Antibody Fv variants against a Thermaceae cupin

The target was the Cupin 2 conserved barrel domain protein from Thermaceae.

Target sequence: MKLHLIRLCKAQGEARFPGVEGFRAYYLQKPEDVHEPRMYLVLEGEVVVDLPEGNYLHLRRGEAAYLPAEHKITPIDPSVVAVWKP

Starting Fv, with the heavy chain (HC) and light chain (LC) each numbered sequentially: VH: EVQLVQSGAEVKKPGESLKISCKGSGYTFTSYFIGWVRQMPGKGLEWMGDIVPGLSKAYYSEKFKVQVTISADKSISTAYLQWSSLKASDTAMYYCARRGFSPSPVFDYWGQGTLVTVSS VL: DIVMTQTPLSLSVTPGQPASISCRSSQSLTYNDILRYLHWYLQKPGQSPQLLIYEGSNRFEGVPDRFSGSGSGTDFTLKISRVEAEDVGVYYCMQGLQVPLTFGQGTKVEIK

This is the structural model for those sequences.
């Protein structure tokens, strides 16, 4: 099965593959507090990820981060992100 | 042409407040972070913090977190560095710099600097 | 905090001769052989800093090709193949791996 993740996310909010657990793409339009480990890949747009102790990451298209701890992801612009649960 | 133009030199007394500015032009202001860098007389460069103008969200070096406020007004493409109560130890050159497109934070264009002198 | 240590702190060079500046970090600044979280700036006398080299080895637009950057891990080098009078100033390395962003102490380059 081939999916166009960006088109699907913009049209319906998210995209998943049947039978593939722990992966999805979604349209991130507002801040999200996340309490579990995640790996992100930005497919479109830009995000800021707040980390403990005042640390942060800026992720642009094509950039990825593995986050094993509490974090908050905020879109600078409405963004399409792929996310994996480790 | 990308330009960052800073407000002029300031001579102040201890205890006074101050707000200095950095106006960006020649690019989409909200698409780039702006960092503030201090240079004490005869010393090296110190990162103070960044601002995300599109979110009005600032990130601070722990050293400067309670000493200054970083802000922006995206409607006039301007970032600010502000003290509520200056100290003589705040005497320094202050630069704003734009965070470039890189996987790594890098400052590609710099303002001309604002000299702040705080003396009794 | 990542500590950045430059050597030498001062360098006096005959015009036309090469110069080499070392920058050492307290932690590795590379992720695989592709990404280097290390940048170089020049502050000429009386001027703002300017970007020379980003990501270890990429020259910023307008930077002459006599400037080159190399290195990986914790050890990085800026080289000037033939020093010119306009190259006088203080050179800084900076790590862009994690906050707080930190600079080396600077290397002052002078013509003798």
């Amino acid at each position: 099965m081939k999916l166009h993740l960006i088109r699907l996310c913009k049209a319906q909010g998210e995209a998943r593959f049947p039978g593939v657990e722990g992966f999805r793409a979604y349209y991130l339009q507002k801040p999200e507090d996340v309490h579990e480990p995640r790996m992100y890949l930005v497919l479109e747009g830009e995000v800021v990820v707040d980390l403990p102790e005042g640390n942060y990451l800026h992720l642009r298209r094509g950039e990825a981060a593995y986050l094993p701890a509490e974090h908050k992801i905020t879109p600078i612009d409405p963004s399409v992100v792929a996310v994996w649960k480790p | 042409e990308v330009q960052l133009v800073q407000s002029g030199a300031e001579v102040k007394k201890p205890g006074e407040s101050l707000k200095i500015s950095c106006k960006g032009s020649g690019y989409t202001f909200t698409s780039y972070f702006i960092g503030w860098v201090r240079q004490m007389p005869g010393k090296g460069l110190e990162w103070m913090g960044d601002i995300v103008p599109g979110l009005s969200k600032a990130y601070y070096s722990e050293k400067f977190k309670v000493q200054v406020t970083i802000s922006a007004d995206k409607s006039i493409s301007t970032a600010y560095l502000q003290w509520s109560s200056l100290k003589a130890s705040d005497t320094a050159m202050y630069y704003c710099a734009r965070r470039g497109f890189s996987p790594s934070p890098v400052f590609d264009y710099w303002g001309q600097g604002t000299l702040v002198t705080v003396s009794s | 905090d990542i500590v950045m240590t430059q050597t030498p702190l001062s360098l006096s060079v005959t015009p036309g001769q090469p110069a080499s500046i070392s920058c050492r970090s307290s932690q590795s600044l590379t992720y695989n052989d592709i990404l280097r979280y290390l940048h170089w700036y020049l502050q000429k006398p009386g001027q703002s800093p300017q970007l020379l080299i980003y990501e270890g080895s990429n020259r910023f637009e307008g930077v002459p090709d006599r400037f080159s950057g190399s290195g990986s891990g914790t050890d990085f080098t800026l080289k000037i193949s033939r020093v010119e009078a306009e190259d006088v100033g203080v050179y800084y390395c900076m790590q862009g791996l994690q906050v707080p962003l930190t600079f080396g102490q600077g290397t002052k380059v002078e013509i003798k």

All structures and binding outcomes described here were predicted by computation, and none was measured.

Step 1. The starting Fv, as the first template, received two HC mutations: F to Q at position 33 and F to E at position 101. F33 had packed against target V48, Y56, H58 and I76, and F101 against target R60. The variant ranked lower and was dropped. It could not be placed reliably on the target, so lost aromatic packing was only a possible cause, and neither mutation could be singled out.

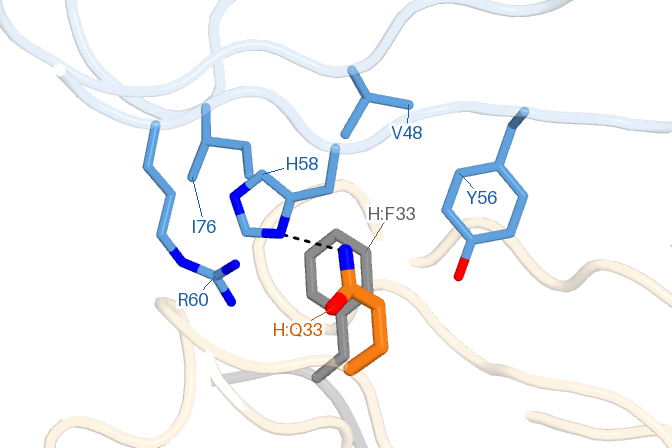
F to Q at HC position 33, with the old side chain in gray, the new one in orange, and target V48, Y56, H58, R60 and I76 in blue. In every panel, a dashed line is a polar contact in that particular model; only those that persist from model to model count as bonds in the text.

Step 2. F to P at HC position 33 removed the same CDR-H1 ring from target V48, Y56, H58 and I76. Computed binding stayed about level, and the template was kept. Proline touched only H58, while HC Y59 lost target V48 and LC V99 lost target Y56. A new hydrogen bond from HC S31 to target E46 may have offset the reduced packing.

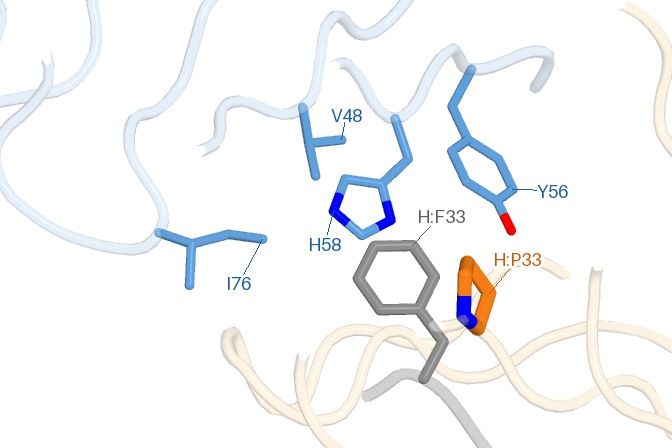
F to P at HC position 33, beside target V48, Y56, H58 and I76.

Step 3. The HC received D to M at position 50 and Y to R at position 59, both in CDR-H2. HC D50 had hydrogen-bonded to target Y56, while Y59 had packed against target V48, D50 and Y56 and hydrogen-bonded to that aspartate. The result was a predicted loss, and the pair was discarded. No dependable complex emerged, though both mutations plausibly disturbed the fit around target Y56.

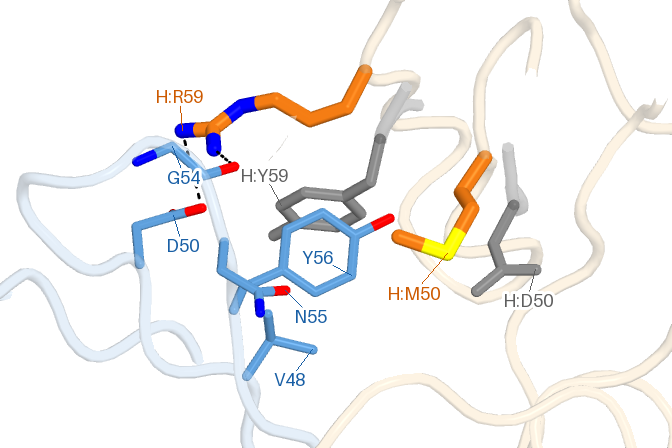
D to M at HC position 50 and Y to R at HC position 59, with target V48, D50, G54, N55 and Y56.

Step 4. F to S at HC position 33 was paired with K to N at HC position 57. The phenylalanine had covered target V48, Y56, H58 and I76, and the lysine had formed a salt bridge with target D50. This variant scored below the template, which stayed in place. Its binding geometry was uncertain, but short, neutral, polar side chains seemed unlikely to replace either the packing or the charge pair.

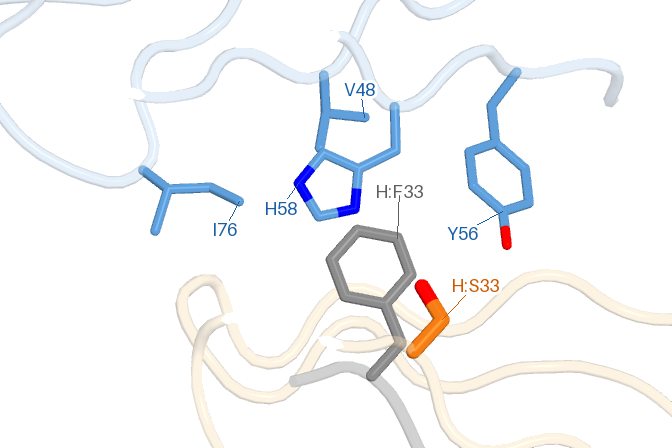
F to S at HC position 33, near target V48, Y56, H58 and I76.

Step 5. D to W at HC position 50 replaced a hydrogen-bond partner of target Y56. Computed binding went down, so the aspartate was retained. The prediction settled on no clear arrangement. Tryptophan lacks the carboxylate that can accept a tyrosine's hydrogen bond, and its bulk may also have crowded the site.

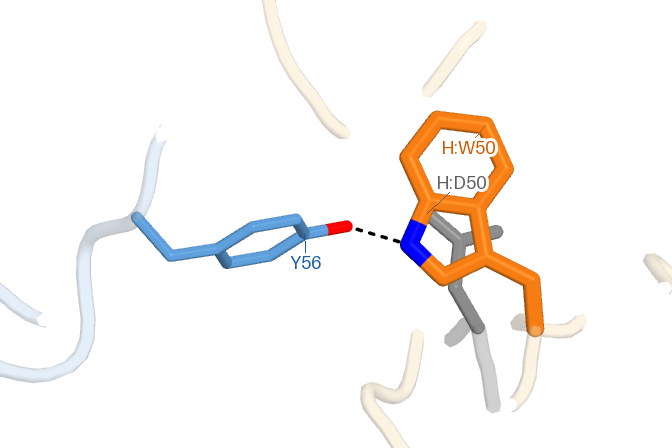
D to W at HC position 50, with target Y56.

Step 6. The HC mutations were Y to M at position 59 and S to Y at position 102. Y59 had contacted target V48, D50 and Y56, and the backbone of S102 had hydrogen-bonded to target R60. Together they were expected to hurt, and neither was adopted. Without a trustworthy structure, the loss of a ring at 59 could not be separated from the added bulk at 102.

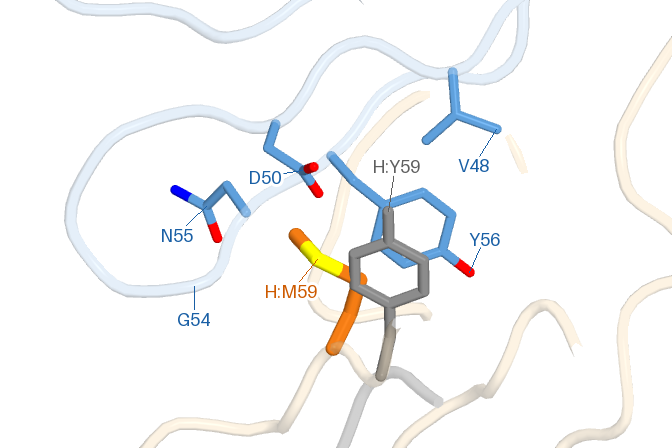
Y to M at HC position 59, beside target V48, D50, G54, N55 and Y56.

Step 7. I to V at LC position 34 shortened a CDR-L1 residue that had no persistent contact with the target. The variant ranked alongside the template and did not replace it. Valine made no lasting contact either, which probably explained the indifference.

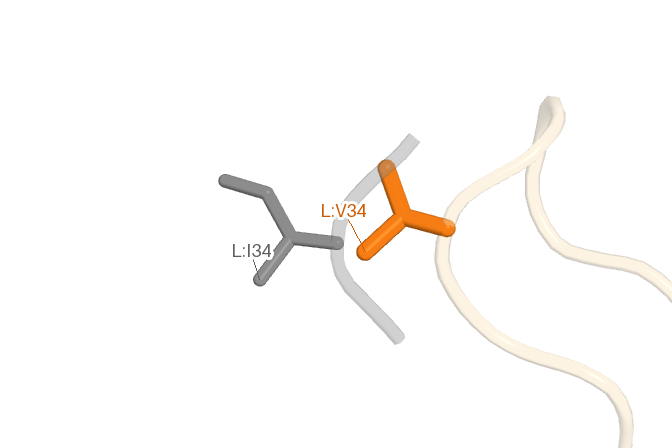
I to V at LC position 34, with no target residue near enough to be drawn.

Step 8. The HC received S to Y at position 31 and F to Y at position 101. S31 had only grazed target E46, whereas F101 had rested against target R60. Predicted binding was essentially unchanged, and the template remained. Y31 brushed target D77 and Y101 kept the packing on R60, suggesting that little of substance had been added or removed.

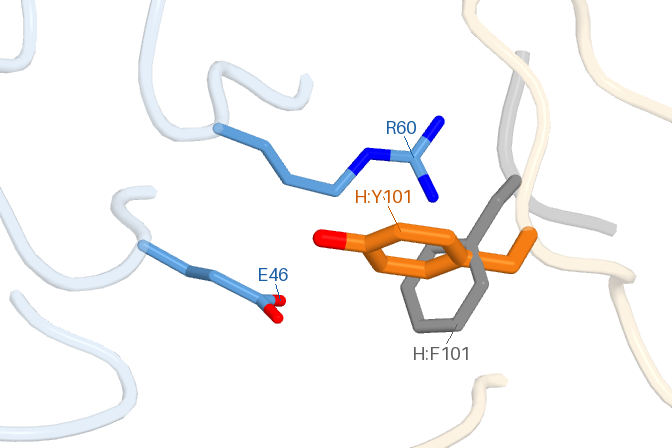
F to Y at HC position 101, with target E46 and R60.

Step 9. F to E at HC position 101 was combined with V to T at LC position 99. F101 had packed against target R60, and V99, in CDR-L3, against target N55 and Y56. The pair gave a predicted gain and became the template. T99 kept valine's packing and added hydrogen bonds to N55 and the backbone of Y56, while E101 hydrogen-bonded to R60 through its own backbone. HC K57 also came near the like-charged target K72. Threonine offers a hydroxyl in a valine-like shape, which probably suited this target strand, although neither mutation was tested alone.

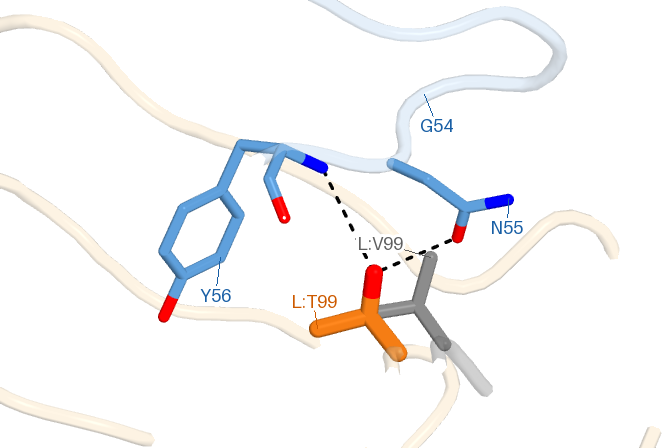
V to T at LC position 99, beside target G54, N55 and Y56.

Step 10. The new template received L to V at HC position 55 and S to R at HC position 102. L55 had lain against target T74 and I76, and S102 had only lightly touched target R60 in this background. The variant ranked lower and was set aside. No reliable binding mode was found. Valine may have fallen short of the leucine's partners, or arginine may have been repelled by R60.

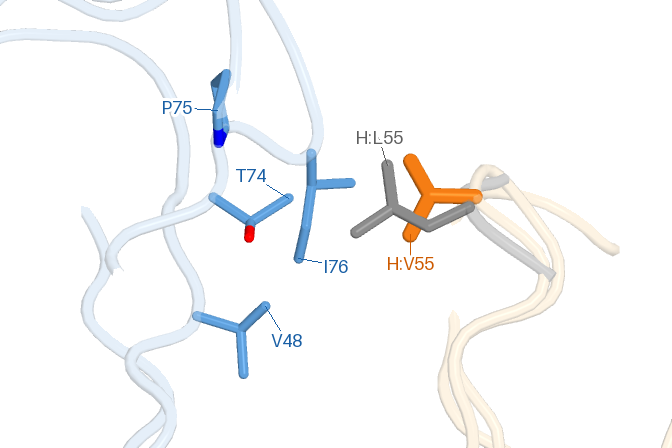
L to V at HC position 55, near target V48, T74, P75 and I76.

Step 11. Two HC rings were enlarged, by F to W at position 33 and Y to W at position 59. F33 had packed against target V48, Y56, H58 and I76, and Y59 against target D50 and Y56, with a hydrogen bond to the aspartate. Computed binding fell, leaving the template as it was. The complex was too uncertain to interpret, but two indoles may have been too bulky around target Y56.

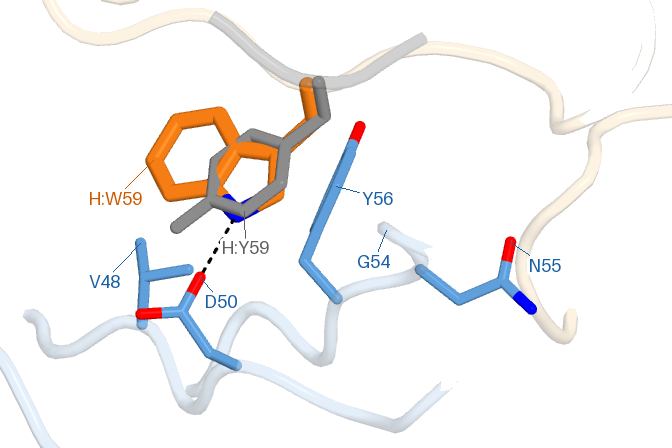
Y to W at HC position 59, with target V48, D50, G54, N55 and Y56.

Step 12. Y to F at HC position 59 came with R to L at HC position 99. Y59 had hydrogen-bonded to target D50 and packed against it and target Y56, while R99, in CDR-H3, had hydrogen-bonded to Y56. The variant scored above the template and replaced it. F59 packed against target V48, D50 and Y56, L99 scarcely reached Y56, and HC K57 no longer sat near target K72. Nonpolar packing and reduced charge repulsion may have outweighed the lost hydrogen bonds, but each mutation's share was unknown.

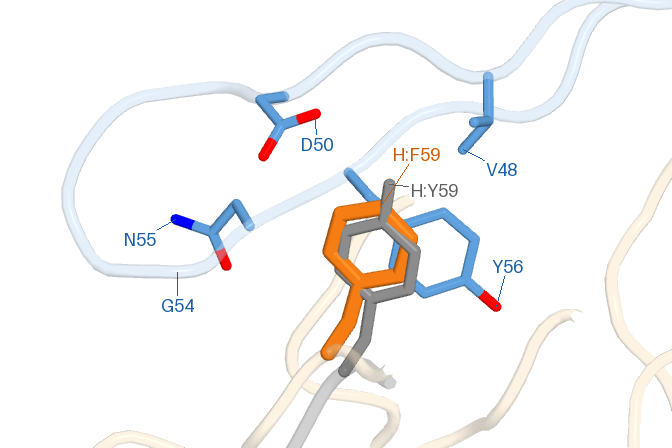
Y to F at HC position 59, with target V48, D50, G54, N55 and Y56.

Step 13. G to K at HC position 54 added a side chain where CDR-H2 had made no stable target contact. Computed binding went up, and the mutation joined the template. K54 lay against target I76 and formed a salt bridge with target D77. Lysine seemed well matched to this target loop, offering a hydrocarbon stem to the isoleucine and a positive tip to the neighboring aspartate.

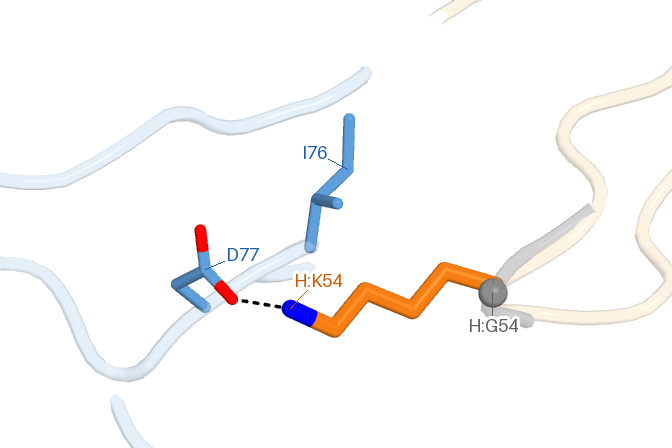
G to K at HC position 54, beside target I76 and D77.

Step 14. The HC received K to N at position 57 and L to N at position 99. K57 had held a salt bridge with target D50, and L99 had just brushed target Y56. A large predicted loss followed, and both mutations were dropped. N57 made no consistent target contact, N99 still only grazed Y56, and the backbone of HC S102 lost its hydrogen bond to target R60. The missing salt bridge was a likely contributor, consistent with step 4, though position 57 was never mutated alone.

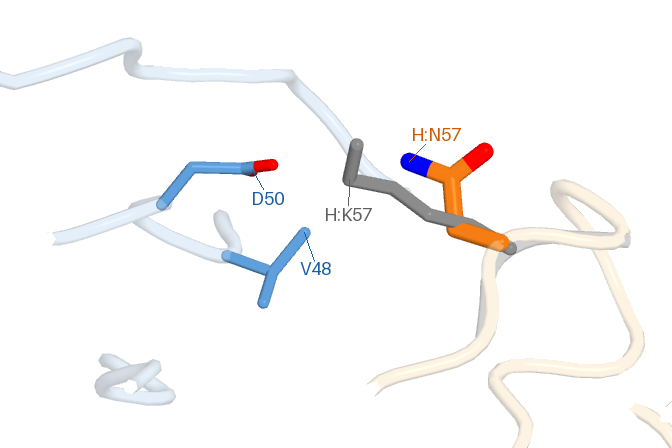
K to N at HC position 57, near target V48 and D50.

Step 15. F to P at HC position 33 was repeated on the current template, where the ring had packed against target Y56, H58 and I76. The variant ranked far lower and was not kept. Proline again reached only H58, and HC E101 lost its backbone hydrogen bond to target R60, although HC L55 picked up target T74. The hydrogen bond that HC S31 gained in step 2 did not appear, which may partly explain why a once-neutral mutation was costly here.

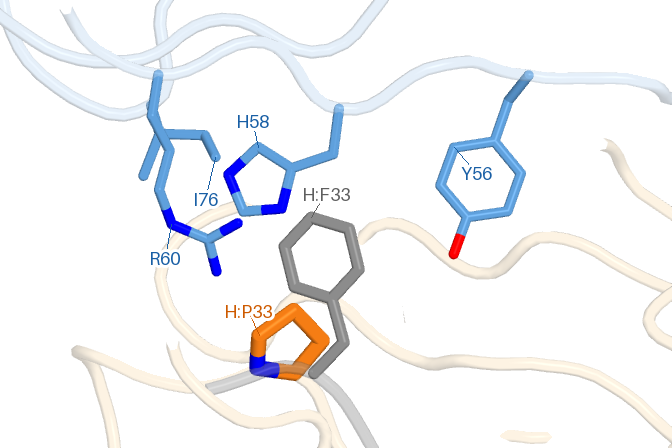
F to P at HC position 33, with target Y56, H58, R60 and I76.

Step 16. F to S at HC position 33 was joined by T to L at LC position 99. F33 had contacted target Y56, H58 and I76, while T99 had packed against Y56 and hydrogen-bonded to its backbone and to target N55. The pair scored far below the template and was discarded. S33 hardly touched H58, and LC L99 packed against N55 and Y56 without hydrogen bonding. HC L55 gained target T74, but HC E101 and S102 lost their backbone bonds to target R60. Losing the ring and the hydroxyl together probably unsettled the wider interface.

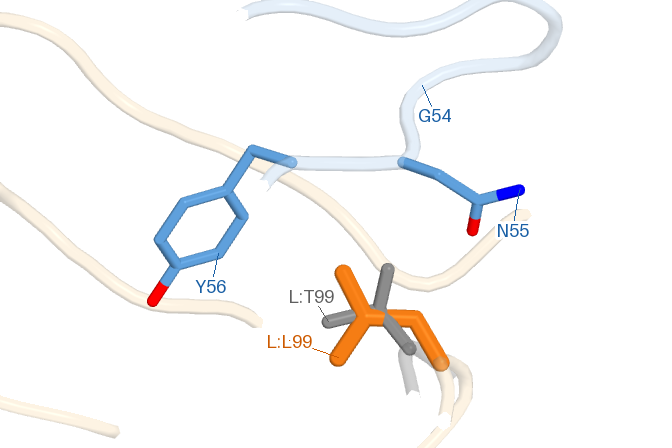
T to L at LC position 99, beside target G54, N55 and Y56.

Step 17. S to Y at HC position 102 was paired with T to H at LC position 99. The S102 backbone had hydrogen-bonded to target R60, and T99 to target N55 and the backbone of target Y56. The combination was expected to hurt, so the template stood. Y102 kept the bond to R60, and H99 packed against N55 and Y56 while still bonding to the Y56 backbone. The hydrogen bond to N55 disappeared, as did that from HC E101 to R60, and either loss could have contributed.

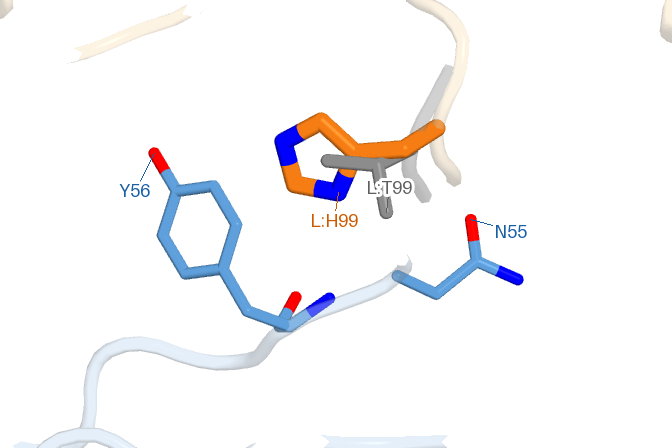
T to H at LC position 99, with target N55 and Y56.

The best design overall was the template from step 13, which ranked far higher than the start and had a confidently predicted interface. Its HC carried G to K at position 54, Y to F at position 59, R to L at position 99 and F to E at position 101, and its LC carried V to T at position 99.

Final Fv: VH: EVQLVQSGAEVKKPGESLKISCKGSGYTFTSYFIGWVRQMPGKGLEWMGDIVPKLSKAFYSEKFKVQVTISADKSISTAYLQWSSLKASDTAMYYCARLGESPSPVFDYWGQGTLVTVSS VL: DIVMTQTPLSLSVTPGQPASISCRSSQSLTYNDILRYLHWYLQKPGQSPQLLIYEGSNRFEGVPDRFSGSGSGTDFTLKISRVEAEDVGVYYCMQGLQTPLTFGQGTKVEIK

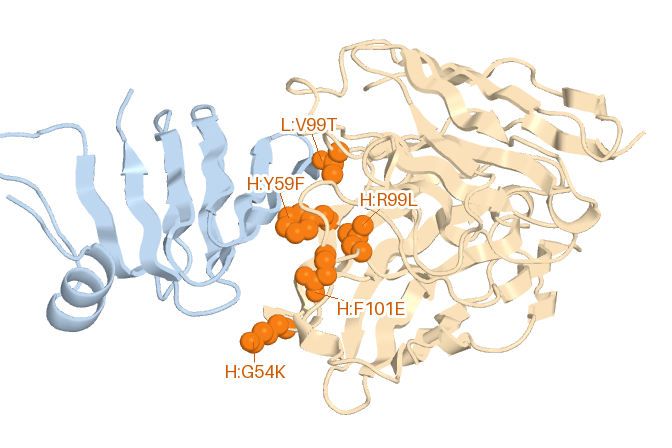
The whole final complex, with the target in pale blue, the binder in pale orange, and side chains that differ from the start as orange spheres.

The predictions favored a binder that surrounded target Y56 with medium-sized rings and small polar groups. Phenylalanine at HC 33 covered target Y56, H58 and I76, and phenylalanine at HC 59 covered target V48, D50 and Y56. Aspartate at HC 50 hydrogen-bonded to Y56, and threonine at LC 99 to its backbone and to target N55. Lysines at HC 54 and 57 paired with target D77 and D50, respectively, while the nonpolar HC V52 and L55 rested on target I76. Target R60 was held by the backbone of HC E101 and S102, so loop shape may have mattered more there than side-chain identity.

The predictions argued against tryptophan at HC 50 and against giving up F33 in the HC, although proline there was tolerated in the starting design. On the weaker evidence of paired mutations, they also disfavored removing the charge at HC 57, shortening HC L55, placing arginine, methionine or tryptophan at HC 59, enlarging HC S102, and replacing LC T99 with leucine or histidine.